# Minibinder replacements against a nuclear transport factor 2 family protein

The target is a nuclear transport factor 2 family protein from *Rhizobium leguminosarum*.

Target sequence: MQSSAAAILERWSEAERRGSALDLLEVLADQFVGVGPVGFVLSRETWVARFADGWAYESLVLDDVTFRGAGDWRIGVGTVSQEGVFQGRRTEGRFRATFVLDIGHGKVVAIQFTPIAEPPKTVKT

Starting minibinder sequence: HRRRRRRSAREIRRAFEEALREIVRRARERGGSAREVVEQLFEAGERILERYEGDLSDDELESFLSFFLQNMAFAVAAVRD

In silico complex, binder last:
Amino acid sequence: MQSSAAAILERWSEAERRGSALDLLEVLADQFVGVGPVGFVLSRETWVARFADGWAYESLVLDDVTFRGAGDWRIGVGTVSQEGVFQGRRTEGRFRATFVLDIGHGKVVAIQFTPIAEPPKTVKT
Amino acid sequence: HRRRRRRSAREIRRAFEEALREIVRRARERGGSAREVVEQLFEAGERILERYEGDLSDDELESFLSFFLQNMAFAVAAVRD
């Protein structure tokens, strides 16, 4: 049986992929905080506002996610691979991601991304 | 060769991160629009890459542009906080 934590992350990633502010507001806790790859701290509302600011996903994949914790909370750690468009330009990225999850209420409470140091990719079309 | 390329890549990343932070800091203080922030970030990125023109392969440039664009999206959002 898939864990409650995995189900919450699937809802989050689907909301991100669709660029759905409404779906994100449903899955992000009221006190949500997000931390981007170079350390910018974003509130729930500004995390959601990324789509209005021109960010759009083409793909978002979570891999190798492990969970720890007990009771009503979990910490998830995994790899986020994403493709997107910002200001008309395609971009790709891979991050180690940490998720703080309130499984008692079905919410993502915090996200932090860290860039993964990797060799440059081959040319893409 | 490798040592020169690695040194320039580190310098570009540092310069890029500094520009991101400074532009966001000023925009928060003065209430700059998201559009103005995006324009400033693209201008800074162009100047940084011009400074290091020729030090990076085409693949390295594409990789830095991709990283730059993703962090621009977070920087623009951060102005609102």

All structures, and all verdicts on whether binding rises, falls or holds, are computed rather than measured.

## Helix 3 and neighboring position 17

The first mutant carries F67I, replacing a helix 3 phenylalanine that rests against target V38 and P115. Its predicted binding resembles that of the starting design, which remains the incumbent. I67 only grazes target T91, so the aromatic ring's contacts appear dispensable.

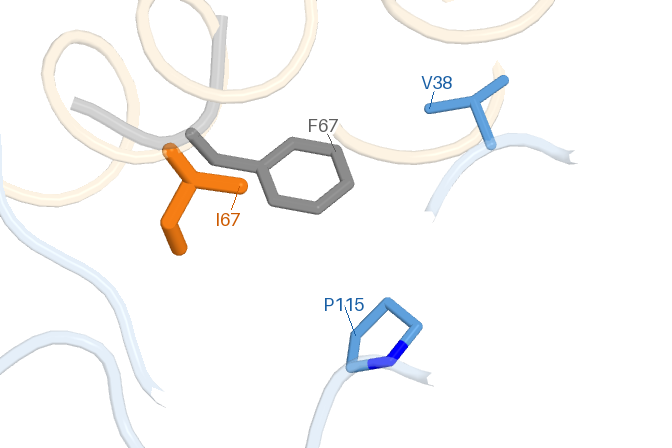
F67I beside target V38 and P115, with the old side chain gray, the new one orange and target residues blue. Each close-up shows one of several predicted models, with close polar atoms joined by dashes; some don't hold up in repeat predictions, and the text doesn't count them.

E62W puts tryptophan in place of a helix 3 glutamate with no lasting target contact. The modelled interaction suffers, and E62 stays. The mutant cannot be placed reliably on the target, so contacts offer no explanation.

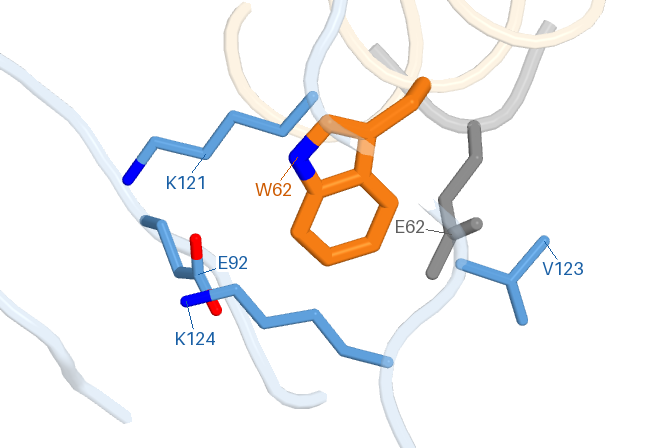
E62W, laid onto the incumbent's pose, with target E92, K121, V123 and K124.

L69H and A78G come together in helix 3, where the leucine lies against target R89 and T91 and the alanine against target F40. The pair likely disfavors complex formation and is dropped. No dependable pose emerges. Both replacements could weaken nonpolar packing, and glycine can loosen a helix, but their effects cannot be separated.

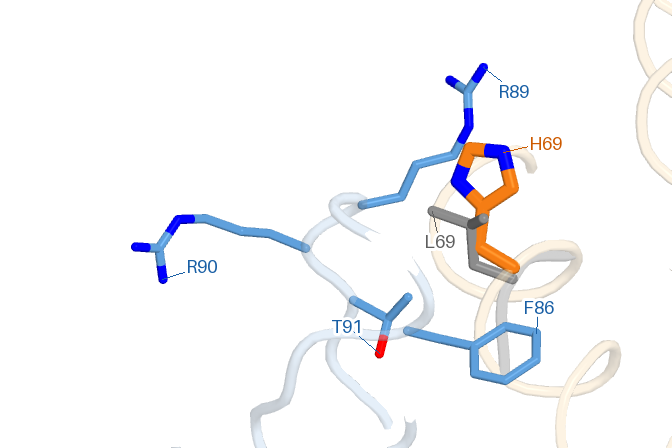
L69H with target F86, R89, R90 and T91.

The next mutant combines E17M in helix 1 with V76Y in helix 3. Binder E17 touches target V38, and binder V76 touches target D53. This mutant is expected to bind far less tightly than the incumbent. Its placement is uncertain. Tyrosine may be too bulky beside D53, though the methionine cannot be ruled out as a cause.

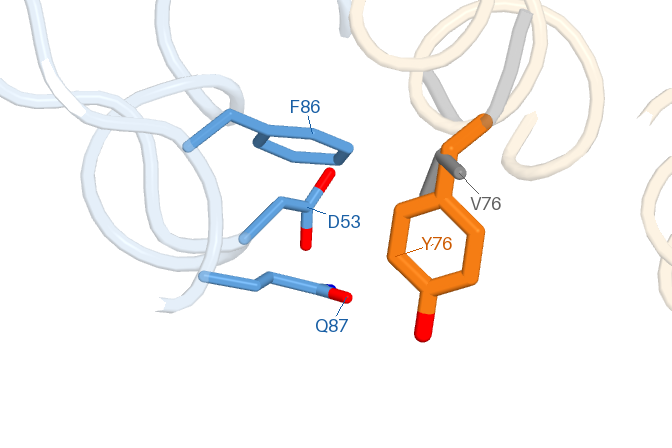
V76Y with target D53, F86 and Q87.

R80L replaces the arginine at the end of helix 3, which leans on target T46 and forms a salt bridge with target D53. My read on the prediction: probably a large loss in affinity, so R80 stays. The binder has no well-defined pose. Leucine cannot pair with an aspartate, making the missing charge a plausible cause.

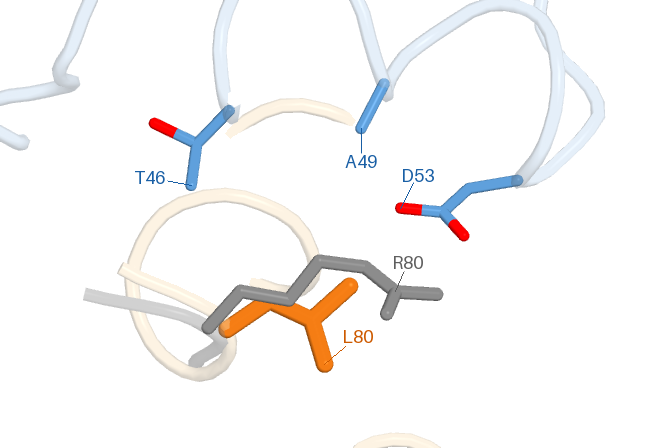
R80L with target T46, A49 and D53.

E17F changes only the helix 1 glutamate beside target V38. Against the incumbent, it is predicted to leave binding about unchanged, and it is not kept. F17 still meets V38, while binder Q70 loses its hydrogen bond to target Q82 and its packing against target E92. A greasier side chain seems to bring no net benefit here.

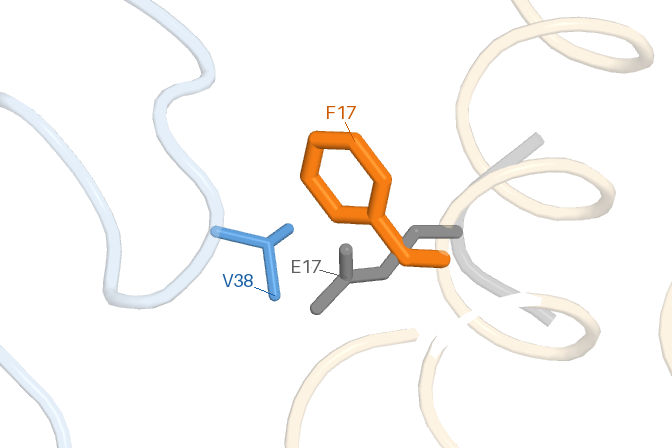
E17F beside target V38.

## The middle of helix 3

A73P introduces proline where alanine sits against target W55 and F86. Predicted binding surpasses that of the incumbent, and this mutant takes its place. P73 keeps both aromatic neighbors and adds target R50. New packing also appears between binder R21 and target F40, binder Q70 and target Q82, and binder R80 and target A49. Proline usually strains a helix, but here its compact ring may fill the space better or bend the helix usefully.

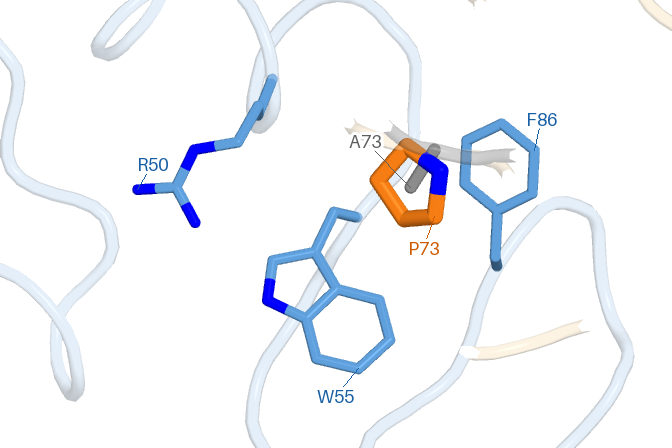
A73P with target R50, W55 and F86.

Q70H replaces a glutamine that hydrogen-bonds to target Q82 and T91 and also lies against target E92, G93 and F95. The computed interaction suffers, so Q70 remains. H70 bonds to the backbone of target E92 and G93 instead, and binder F74 gains contact with target L42. In this setting, the new bonds apparently do not make up for what glutamine supplies.

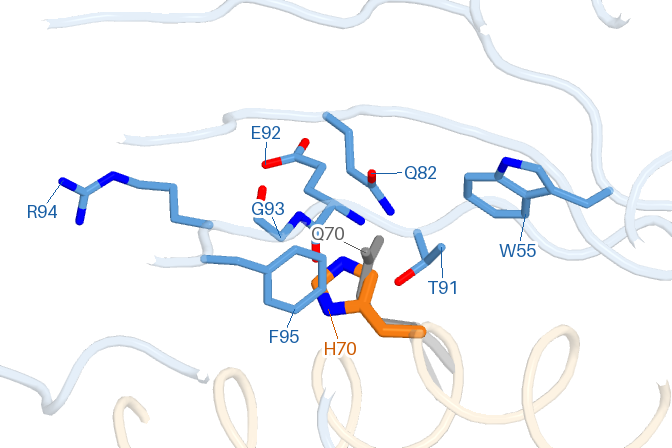
Q70H with target residues including Q82, T91, E92, G93 and F95.

L69F enlarges the side chain that rests on target R89 and T91. It likely disfavors complex formation and is set aside. F69 keeps both neighbors, but binder Q70 loses its hydrogen bonds to target Q82 and T91, along with its packing on Q82. The rigid ring may disturb the fit of this stretch of helix.

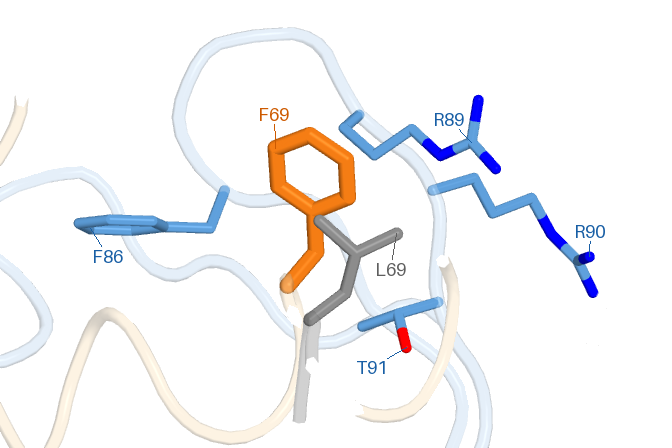
L69F with target F86, R89, R90 and T91.

## Helices 1 and 3 around target V38 and T91

R21H alters a helix 1 arginine that hydrogen-bonds to the backbone of target V38 and touches target F40. The mutant is predicted to bind far more tightly and becomes the incumbent, carrying A73P with it. H21 makes the same kinds of contact. Binder S66 gains a hydrogen bond to target T91, while binder Q70 lets go of target Q82 and G93. Histidine may do the same job with less flexibility and charge, although the contacts alone do not explain so large a gain.

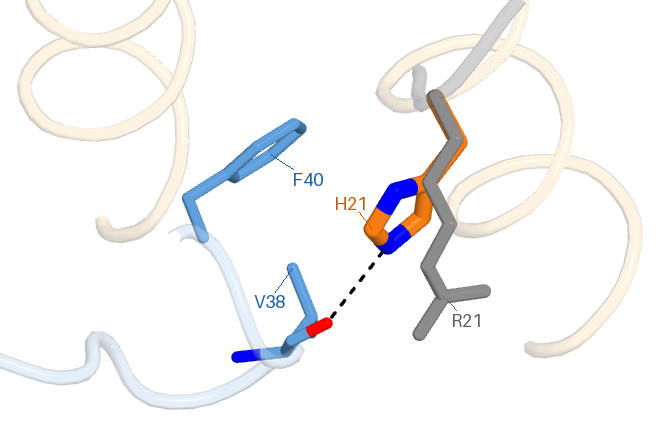
R21H with target V38 and F40.

Q70H is now tried alongside H21. Here the glutamine touches target T91, E92 and F95 and bonds to the E92 backbone. My read on this prediction: probably no real difference, and Q70 stays. H70 bonds to target Q82 and T91 and reaches target W55 and G93. However, binder S66 loses its bonds to T91, and binder N71 loses one to the backbone of target V38. Gains and losses may cancel, and the contrast with the earlier Q70H mutant suggests that the surrounding sequence matters.

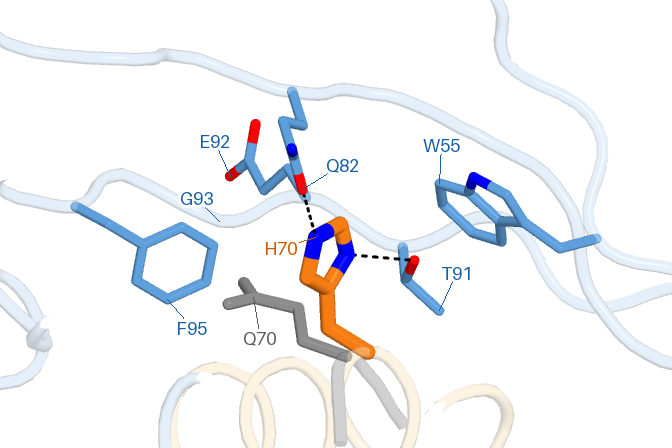
Q70H with target W55, Q82, T91, E92, G93 and F95.

F67Y adds a hydroxyl to a ring that now contacts only target V38. Against the incumbent, it is predicted to leave the binder about as good, and F67 is retained. Y67 lies against target P115 instead. Together with F67I, this suggests a tolerant position.

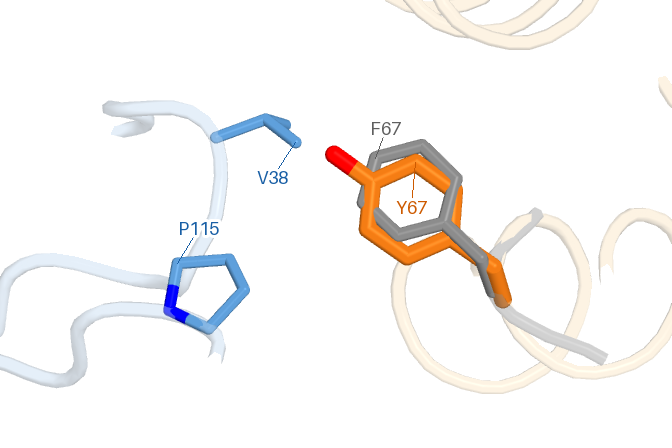
F67Y with target V38 and P115.

## Helix 1 and the C-terminal end

I23V and R80K are made together. Binder I23, in helix 1, has no persistent target contact, while binder R80 touches target A49 and pairs with target D53. Modelled binding resembles that of the incumbent, and neither replacement is kept. V23 also makes no lasting contact, and K80 preserves the salt bridge without touching A49. Binder Q70 loses packing against target E92, and binder N71 its bond to target V38. Set beside R80L, this suggests that positive charge matters more than arginine's shape.

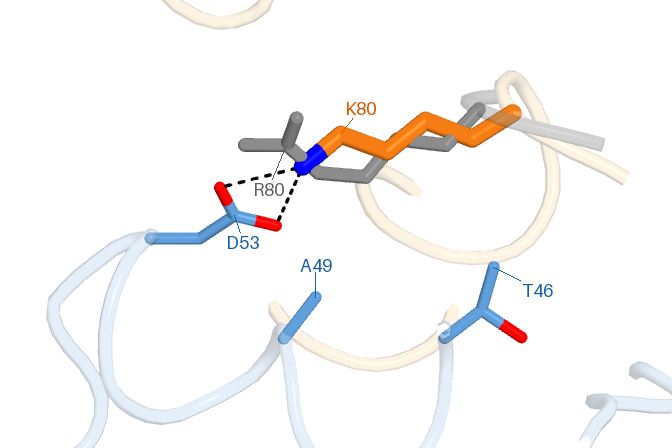
R80K with target T46, A49 and D53.

L20M replaces a helix 1 leucine seated against target F40. The predicted interaction suffers, and L20 stays. M20 reaches target V38 as well as F40, and binder Q70 regains its bond to target Q82, so the contacts do not explain the loss. Methionine's flexibility may cost more than its reach provides.

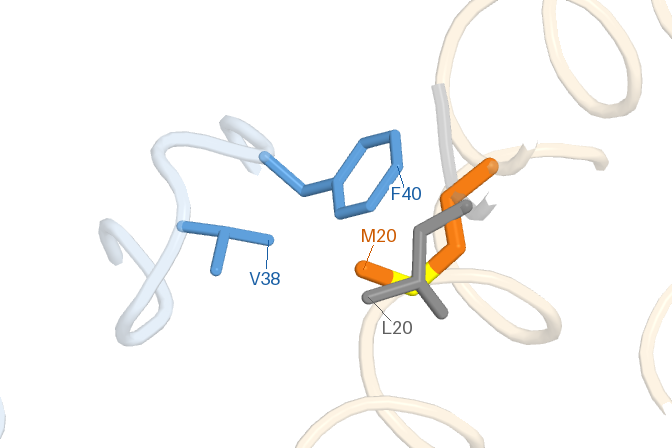
L20M with target V38 and F40.

L69I accompanies D81E. Binder L69 lies against target R89 and T91, while the terminal D81 bonds to target S43 and T46 and rests on T46. The pair likely favors complex formation, and both replacements enter the incumbent. I69 keeps the same neighbors. E81 retains both bonds, adds one to the S43 backbone and extends its packing to target L42 and S43. Binder Q70 loses packing against target E92, and binder N71 its bond to target V38. Glutamate's longer reach is a plausible reason for the gain, but neither replacement is tested alone.

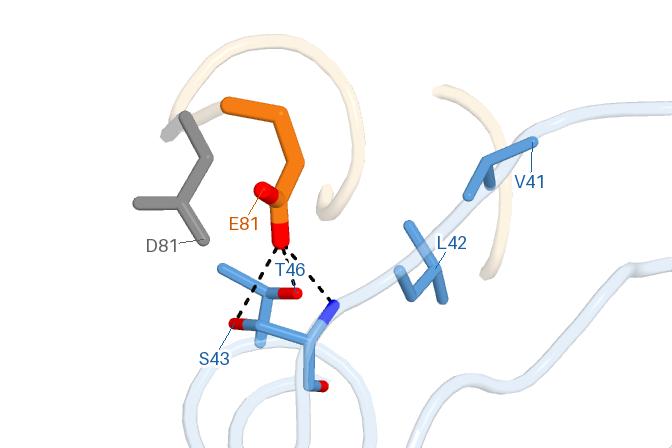
D81E with target V41, L42, S43 and T46.

L20W substitutes tryptophan for the leucine against target F40. This mutant is expected to bind far less tightly than the incumbent and is discarded. W20 still touches F40, and binder V76 and R80 gain contacts with target F86 and A49, respectively. However, the binder's own V38 and F42, in helix 2, both lose target Q87. The bulky indole may shift the helical bundle enough to disturb its other edge.

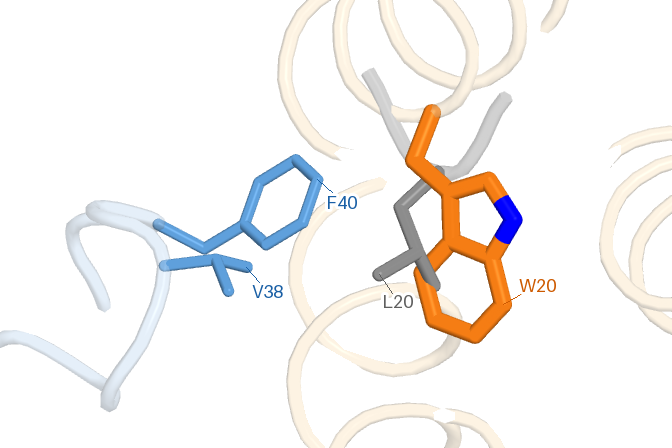
L20W with target V38 and F40.

## The whole interface

The best design carries R21H, L69I, A73P and D81E. It is predicted to bind far better than the starting design, and its interface is modelled with confidence.

Final sequence: HRRRRRRSAREIRRAFEEALHEIVRRARERGGSAREVVEQLFEAGERILERYEGDLSDDELESFLSFFIQNMPFAVAAVRE

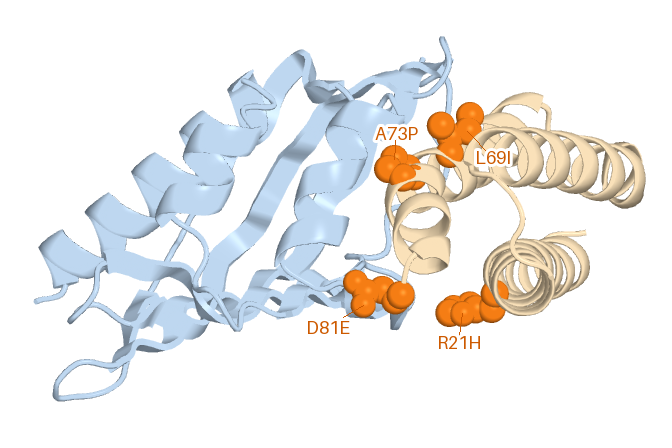
The final complex, with the target pale blue, the binder pale orange and side chains that differ from the start as orange spheres.

The predictions favor a binder whose helix 3 carries most of the interface. Compact P73 suits the site formed by target R50, W55 and F86. Beside it, binder F74 nestles among target G36, P37, F40, W47, R50 and F113, although no mutant tests it. Polar binder residues S66 and Q70 supply hydrogen bonds to the target strand at T91 and E92. Binder position 69 appears to prefer a branched aliphatic side chain to a ring.

At the binder's C terminus, the predictions favor arginine or lysine at 80, opposite target D53. Glutamate at 81, reaching target S43 and T46, is favored in combination with binder I69. On helix 1, they favor leucine at 20 and histidine at 21 against target F40, with the histidine bonding to the backbone of target V38. Binder positions 17 and 67 tolerate the single replacements tried.

The predictions argue against losing the binder's charge at 80, and against methionine or tryptophan at 20, phenylalanine at 69 and tryptophan at 62. Histidine at 70 is neutral at best, while L69H with A78G and E17M with V76Y are disfavored as pairs.